A binder for this site on 4-hydroxy-4-methyl-2-oxoglutarate aldolase faced a mixed chemical problem. The surface combined hydrophobic side chains, which favor being covered, with lysines, arginines and backbone groups, which need polar partners if water is displaced from them. The starting point was an 85-residue minibinder. All structures and changes in binding described here were predicted by a computational model, and none was measured.

Target sequence: MSATVFATTDIADDYGDAVYVLAPKFHSFGGVTRFCGPVKTLLAFEDNTKVRAAVEGKGDGQVLVVNGGASKRCALFGGNLAKLAADNGWAGIIINGCVRDTAELAGEQVGIKALAVHPRKSQKRDLGIYDVPVKFAGVRIYPGDWIYADEDGIILSPVKLDL

Starting binder sequence: MIKDATVEYKGEKYEVFLDTDTSKVAIVNDDDPDGPLAIVDIDDENIEDVDSENVDWEYVSEIMGLSKEELIEIVKKAKEEIYSR

Modelled complex:
Amino acid sequence: MSATVFATTDIADDYGDAVYVLAPKFHSFGGVTRFCGPVKTLLAFEDNTKVRAAVEGKGDGQVLVVNGGASKRCALFGGNLAKLAADNGWAGIIINGCVRDTAELAGEQVGIKALAVHPRKSQKRDLGIYDVPVKFAGVRIYPGDWIYADEDGIILSPVKLDL
Amino acid sequence: MIKDATVEYKGEKYEVFLDTDTSKVAIVNDDDPDGPLAIVDIDDENIEDVDSENVDWEYVSEIMGLSKEELIEIVKKAKEEIYSR
Repeated sequence: MSATVFATTDIADDYGDAVYVLAPKFHSFGGVTRFCGPVKTLLAFEDNTKVRAAVEGKGDGQVLVVNGGASKRCALFGGNLAKLAADNGWAGIIINGCVRDTAELAGEQVGIKALAVHPRKSQKRDLGIYDVPVKFAGVRIYPGDWIYADEDGIILSPVKLDL
Repeated sequence: MIKDATVEYKGEKYEVFLDTDTSKVAIVNDDDPDGPLAIVDIDDENIEDVDSENVDWEYVSEIMGLSKEELIEIVKKAKEEIYSR
């Protein structure tokens, strides 16, 4: 059992229909391209107050999964938040939305997947809802599901895989 | 406390999440694979008078493909379902 050695291609081959694959819309931005962990979910539309609050907290190897509604008008995540996520032990962040500060993101030891980049920051109105199911990229993701991500994609499993 | 309902409207399924502590509502089109979403403040005492100064209705309508009135109708249906239980 090795938590650091997996390939999404091997998981897909080995587990077939027992796992789900997110639609291939995401690009990698973090200094770590291979990451996995249990999911914490967030709905956050053009407001990153609760994204910041999450990554300020203890990550415990979790992956933060944010449905940003696929907004392309602003970024939900940037260099300051990536440093917090890395420092606080988050395995990664997956955003159905945009990021910024990509040079800074690449320097942080955390996984980051997002749809695109946008230079504008989001609002800070304390909007958002934690710990509900989120649906995007052709899958429904529940709090406590598991994410396995690498250069070839993102796999969702309802249980921790025995790898 | 988060409560939720699924509302079918014009052949599409919307999931509505209501945070009863903060009066915030999230609307997600479950049938759109991009996961379009809006989060709005709703006045619990007057659901028909949604606080428009906290909502960019023009943009929300664009990403959801629905008018403001249609979005309000979906929220009303969700609240009726939630509170009828």

Each design was compared with the parent sequence, meaning the best one found up to that point.

## Design 1: positions 17, 37, 39 and 56

The binder received proline in place of Phe17, tyrosine in place of Leu37, leucine in place of Ile39 and serine in place of Asp56. The modelled interaction became much weaker.

In the parent, Phe17, on the second strand, lay against the target's Leu43, Val132 and Pro133. On the fourth strand, Leu37 met the target's Phe45, Asn67 and Gly69, while Ile39 covered its Leu43, Ala44 and Phe45. The loop residue Asp56 formed a salt bridge with the target's Arg73. The variant could not be placed reliably. Proline disrupts strands and serine lacks aspartate's charge, but no single change could be blamed.

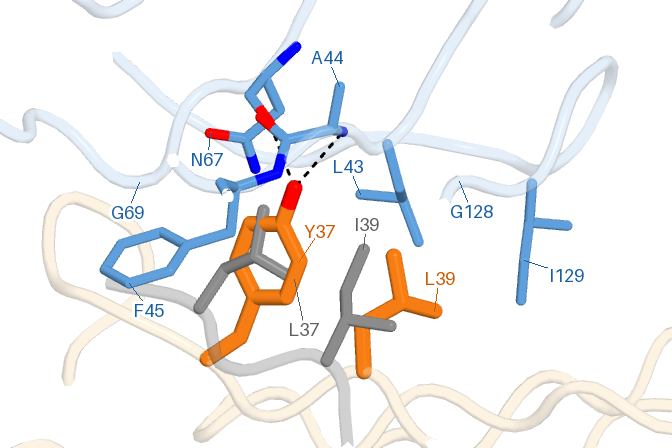
Tyrosine in place of Leu37 and leucine in place of Ile39 near the target's Leu43, Phe45 and Asn67, with old side chains gray, new ones orange and target residues blue. These views use one predicted model apiece and draw its polar contacts as dashes; a bond that most other predictions lack is treated as absent in the text.

## Design 2: position 2

Leucine in place of the binder's Ile2 weakened the modelled interaction. Both side chains, on the first strand, rested against the target's Ile129 and Val132, so the contacts did not explain the loss. Isoleucine branches closer to the backbone and generally suits strands better, which may have mattered.

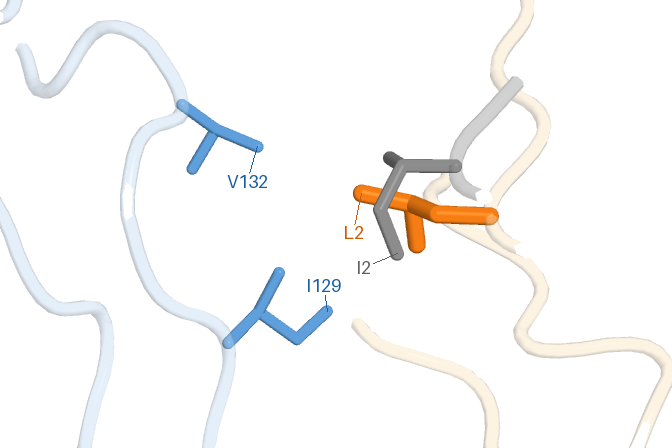
Leucine in place of Ile2, with the target's Ile129 and Val132.

## Design 3: position 26

With arginine in place of the binder's Ala26, the modelled interaction was far weaker. The alanine, on the third strand, had only grazed the target's Leu43 and Ile129. No dependable arrangement emerged for the variant, but a long, charged side chain was probably hard to accommodate beside these hydrophobic residues.

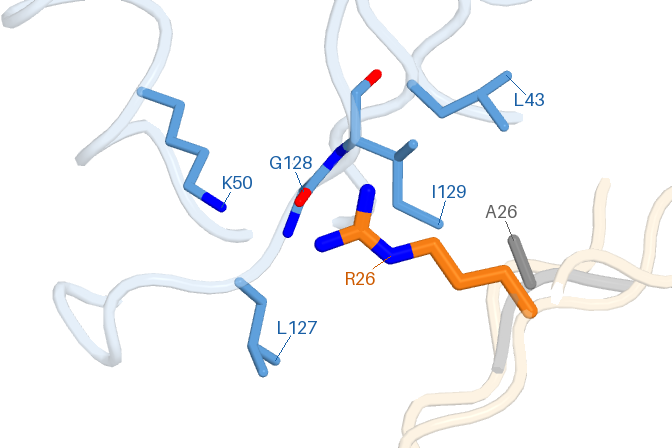
Arginine in place of Ala26, laid onto the parent's pose, with the target's Leu43, Lys50 and Ile129.

## Design 4: position 30

Alanine in place of the binder's Asp30 left the modelled interaction essentially unchanged. This loop aspartate had formed a salt bridge with the target's Arg140, lain against its Lys135 and hydrogen-bonded to that lysine through the backbone. Alanine kept only the backbone bond. Elsewhere, the binder's Lys24 gained a hydrogen bond to the backbone of the target's Asp126 but approached the like charge of its Lys50.

The salt bridge thus appeared dispensable, perhaps because water competes well for exposed charges. The change was not kept.

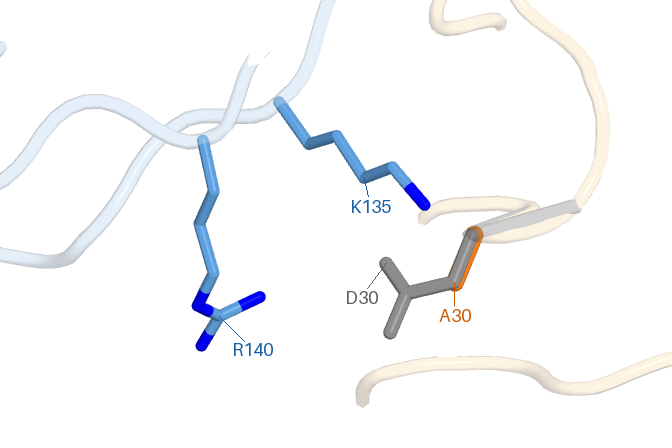
Alanine in place of Asp30, with the target's Lys135 and Arg140.

## Design 5: position 26

The modelled interaction weakened with leucine in place of the binder's Ala26. Leucine was a chemical match for the target's Leu43 and Ile129, which alanine had brushed, yet the binding geometry became uncertain. Since both a charged and a hydrophobic replacement had lost ground, limited room was the likeliest shared cause.

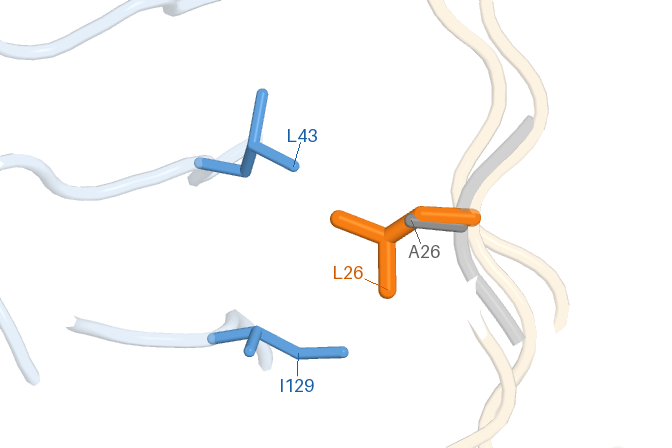
Leucine in place of Ala26, with the target's Leu43 and Ile129.

## Design 6: position 35

Putting tyrosine in place of the binder's Gly35 made the modelled interaction much weaker. The glycine sat in the loop before the fourth strand, its backbone hydrogen-bonded to the target's Asn67. The variant had no trustworthy pose. Glycine permits close approaches and backbone angles that other residues resist, and an aromatic ring may have prevented either.

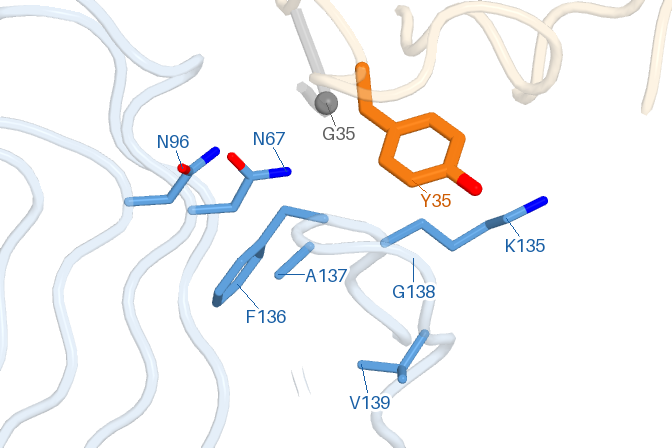
Tyrosine in place of Gly35, with the target's Asn67, Asn96 and Lys135 through Val139.

## Design 7: positions 17, 30, 35 and 56

This binder carried valine in place of Phe17, asparagine in place of Asp30, methionine in place of Gly35 and asparagine in place of Asp56. Its modelled interaction was far weaker than the parent's.

No new contacts could be assigned with confidence. Valine offered less surface than phenylalanine to the target's Leu43, Val132 and Pro133, and the asparagines lacked the charges that had paired with its Arg140 and Arg73. Methionine added bulk where glycine had bonded to the target's Asn67. That change was a reasonable suspect after design 6, although the effects could not be separated.

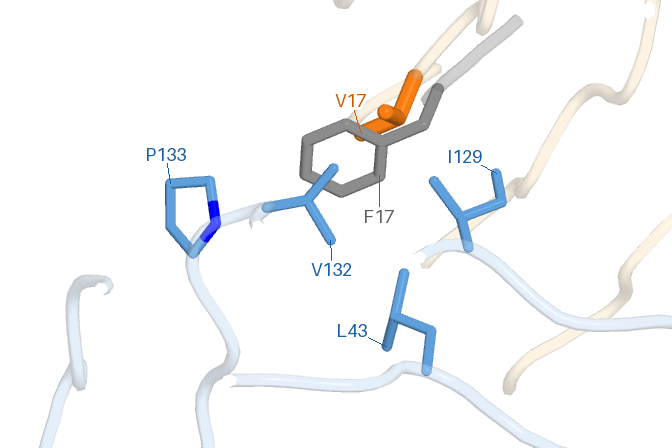
Valine in place of Phe17, with the target's Leu43, Ile129, Val132 and Pro133.

## Design 8: position 35

Isoleucine in place of the binder's Gly35 gave a weaker modelled interaction. The pose was again unreliable, leaving the fate of the backbone bond to the target's Asn67 unknown. Aromatic, unbranched and branched replacements had now all appeared in weaker designs, suggesting that this loop needed glycine's small size or conformational freedom.

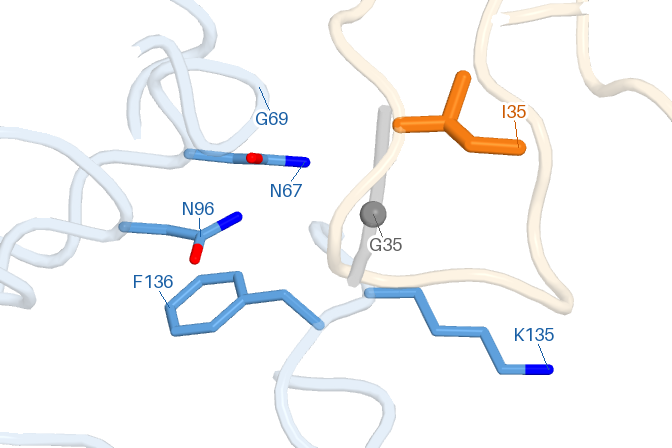
Isoleucine in place of Gly35, laid onto the parent's pose, with the target's Asn67, Gly69 and Asn96.

## Design 9: position 59

Histidine in place of the binder's Tyr59 made no appreciable difference to the modelled interaction. From the first helix, tyrosine had leaned against the target's Phe45, Glu46 and Arg73. Histidine still lay against Phe45 and Arg73, and it formed hydrogen bonds with Glu46 and Arg73. The smaller ring apparently traded nonpolar contact for polar bonding at about equal value. The parent sequence kept tyrosine.

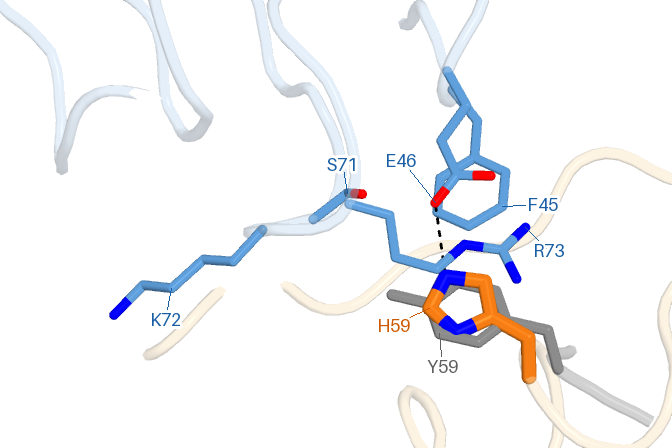
Histidine in place of Tyr59, with the target's Phe45, Glu46 and Arg73.

## Design 10: position 41

With proline in place of the binder's Asp41, the modelled interaction grew stronger. The aspartate, on the fourth strand, had made only glancing contact with the target's Leu127, whereas proline settled against it. The binder's Lys24 also gained contact with the target's Ile129 and a hydrogen bond to its Gly128 backbone, though it neared the positive charge of its Lys50.

A nonpolar ring plausibly suited the leucine better than a carboxylate did, and its rigidity may have helped. This design became the parent sequence.

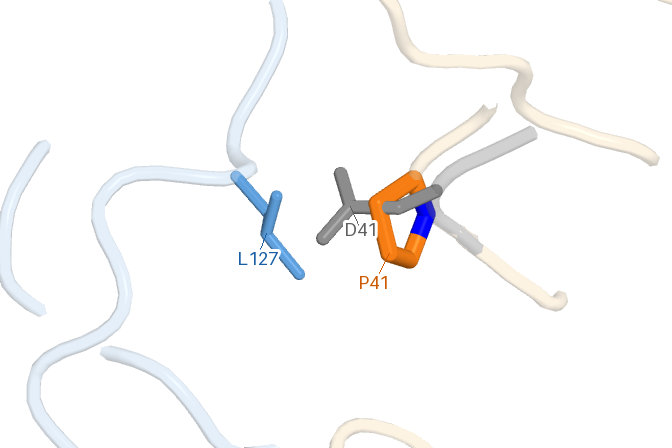
Proline in place of Asp41, with the target's Leu127.

## Design 11: position 32

Serine in place of the binder's Asp32 sharply weakened the modelled interaction. The loop aspartate had no persistent target contact, and serine only skimmed the target's Lys135. Farther away, the binder's Lys24 exchanged its hydrogen bond to the target's Gly128 backbone for one to the Asp126 backbone and lost contact with Ile129. The binder's Ile39 left the target's Phe45, while its Leu37 reached the target's Leu43.

These shifts did not clearly account for so large a loss. Asp32 may have shaped its loop or contributed longer-range attraction to the target's positive charges.

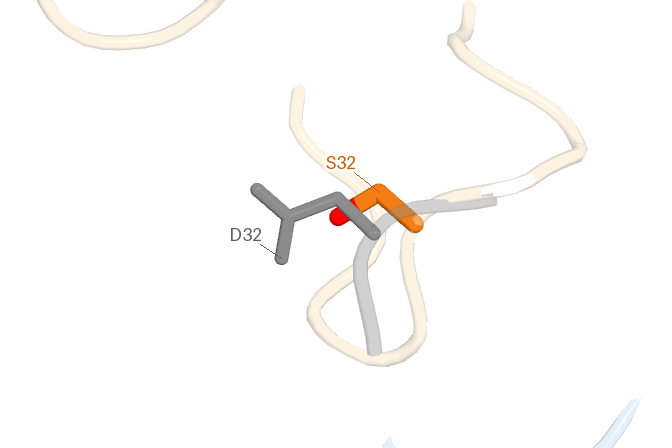
Serine in place of Asp32, with no target residue close enough to be drawn.

## Design 12: position 30

The modelled interaction became weaker with glutamate in place of the binder's Asp30. Glutamate preserved the backbone bond and side-chain contact with the target's Lys135, along with the salt bridge to its Arg140, so the contacts offered no explanation. Ordering a longer, more flexible side chain may have carried a cost that alanine had avoided.

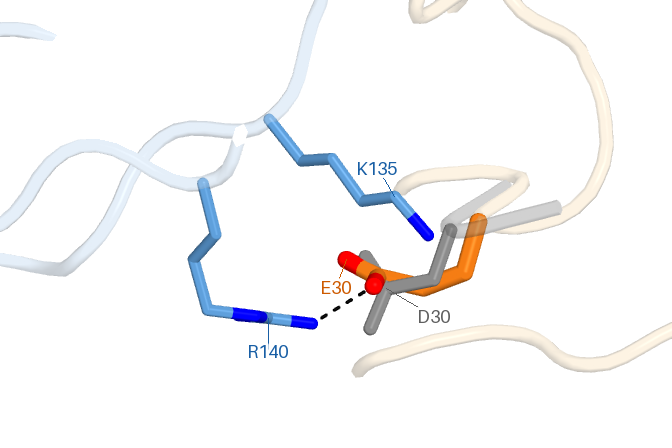
Glutamate in place of Asp30, with the target's Lys135 and Arg140.

## Design 13: position 40

Phenylalanine in place of the binder's Val40 strengthened the modelled interaction. Neither side chain, on the fourth strand, made lasting contact with the target. Elsewhere, the binder's Asp19 met the target's Ile129 and its Pro33 met the target's Lys135. Hydrogen bonding to the backbone of the target's Ala137 passed from the binder's Pro33 to its Asp34. The binder's Lys24 lost its bond to the target's Gly128 but also drew away from the repulsive Lys50.

The benefit was presumably indirect, perhaps through altered packing within the binder. Phe40 joined Pro41 in the parent sequence.

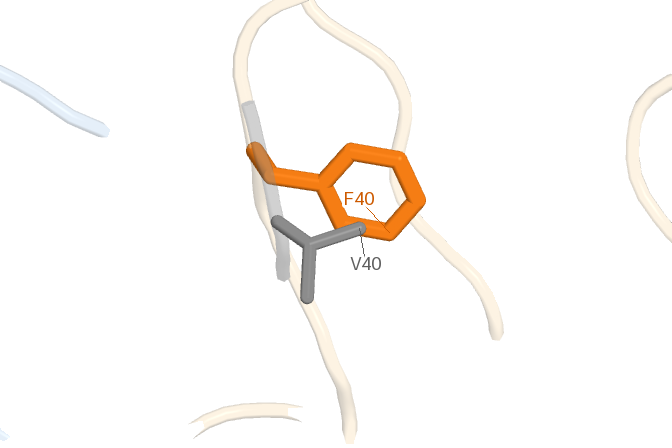
Phenylalanine in place of Val40, with no target residue near enough to be shown.

## Design 14: positions 4, 28, 30 and 33

The binder took serine in place of Asp4, serine in place of Val28, leucine in place of Asp30 and aspartate in place of Pro33. Together they produced a stronger modelled interaction.

Position 4, on the first strand, stayed clear of the target. On the third strand, Val28 had contacted the target's Leu43, whereas serine just reached its Lys135. Leu30 gave up the aspartate's salt bridges, by then to both Lys135 and Arg140 of the target, but kept the backbone bond to Lys135 and lay against that residue. Where Pro33 had simply rested on the same lysine, Asp33 formed a salt bridge with it. Asp33 also bonded backbone to backbone with the target's Ala137 and contacted its Gly138.

Elsewhere, the binder's Ile2 shifted from the target's Val132 to Ile129, which the binder's Asp19 left. The binder's Asp34 lost its bond to the target's Ala137, and its Lys24 returned toward the target's Gly128 and Lys50.

A lysine has a hydrocarbon stem and a charged tip, so leucine and aspartate may have been complementary partners for it. No change was tested alone, however, and all four were carried forward.

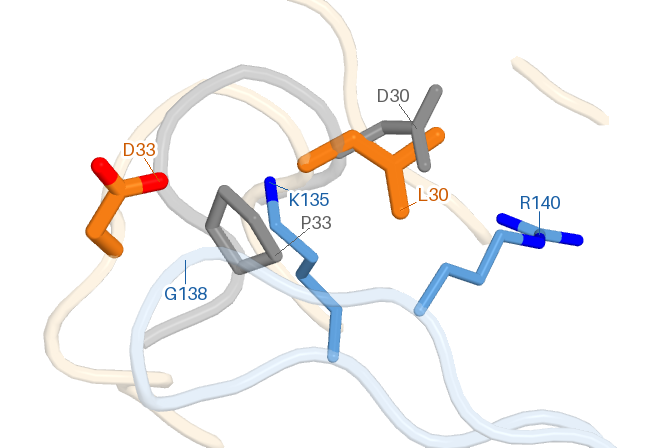
Aspartate in place of Pro33 and leucine in place of Asp30, the old binder laid onto the new pose, with the target's Lys135, Gly138 and Arg140.

## Design 15: position 36

Alanine in place of the binder's Pro36 left the modelled interaction about as strong as before. The proline's faint loop contact with the target's Gly69 disappeared. The binder's Asp33 gained a backbone bond with the target's Gly138, while its Leu30 and Ile63 lost side-chain contact with the target's Lys135 and Phe45, respectively. These shifts apparently balanced, and the change was not adopted.

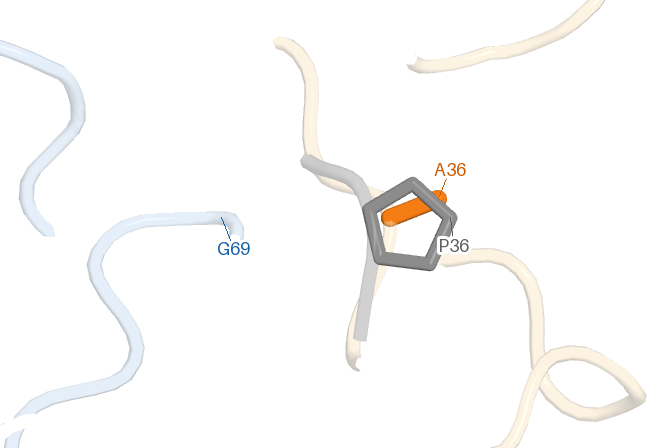
Alanine in place of Pro36, with the target's Gly69.

## The resulting binder

Design 14 was the best overall, with a confidently predicted interface and a modelled interaction far stronger than at the start. It carried Ser4, Ser28, Leu30, Asp33, Phe40 and Pro41.

Final binder sequence: MIKSATVEYKGEKYEVFLDTDTSKVAISNLDDDDGPLAIFPIDDENIEDVDSENVDWEYVSEIMGLSKEELIEIVKKAKEEIYSR

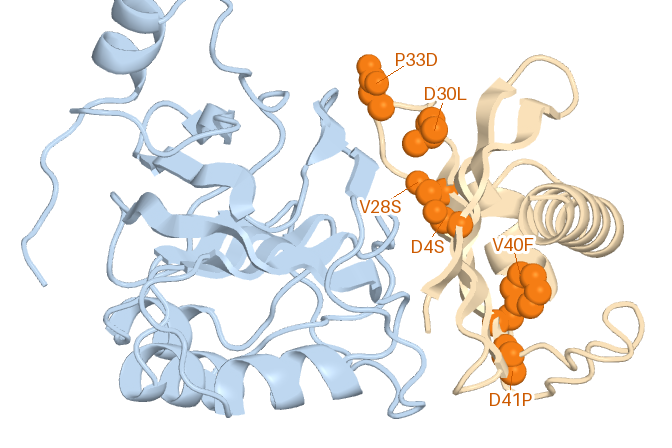
The final complex, with the target pale blue, the binder pale orange and side chains that differ from the start as orange spheres.

## What the predictions favor

The predictions favored nonpolar cover for the target's Leu43, Phase-adjacent strand surface and neighboring loops, supplied by the binder's Ile2, Phe17, Leu37, Ile39 and Ile63, with Pro41 against the target's Leu127. Either tyrosine or histidine served at binder position 59, beside the target's Phe45, and phenylalanine at position 40 helped without touching the target.

Around this hydrophobic contact, the binder's Glu15, Asp33, Asp34 and Asp56 paired with the target's Arg140, Lys135, Lys25 and Arg73, respectively, and its Lys24 bonded to the target's backbone at Asp126 and Gly128. Most of these pairings were not tested individually. Binder position 30 kept its backbone bond to the target's Lys135 without needing a charge.

The predictions argued against enlarging the binder's Ala26 or Gly35, and against leucine at position 2, glutamate at 30 or serine at 32. They favored hydrophobic side chains where there was room, acidic partners for the target's positive charges, and care with residues that had no direct contact.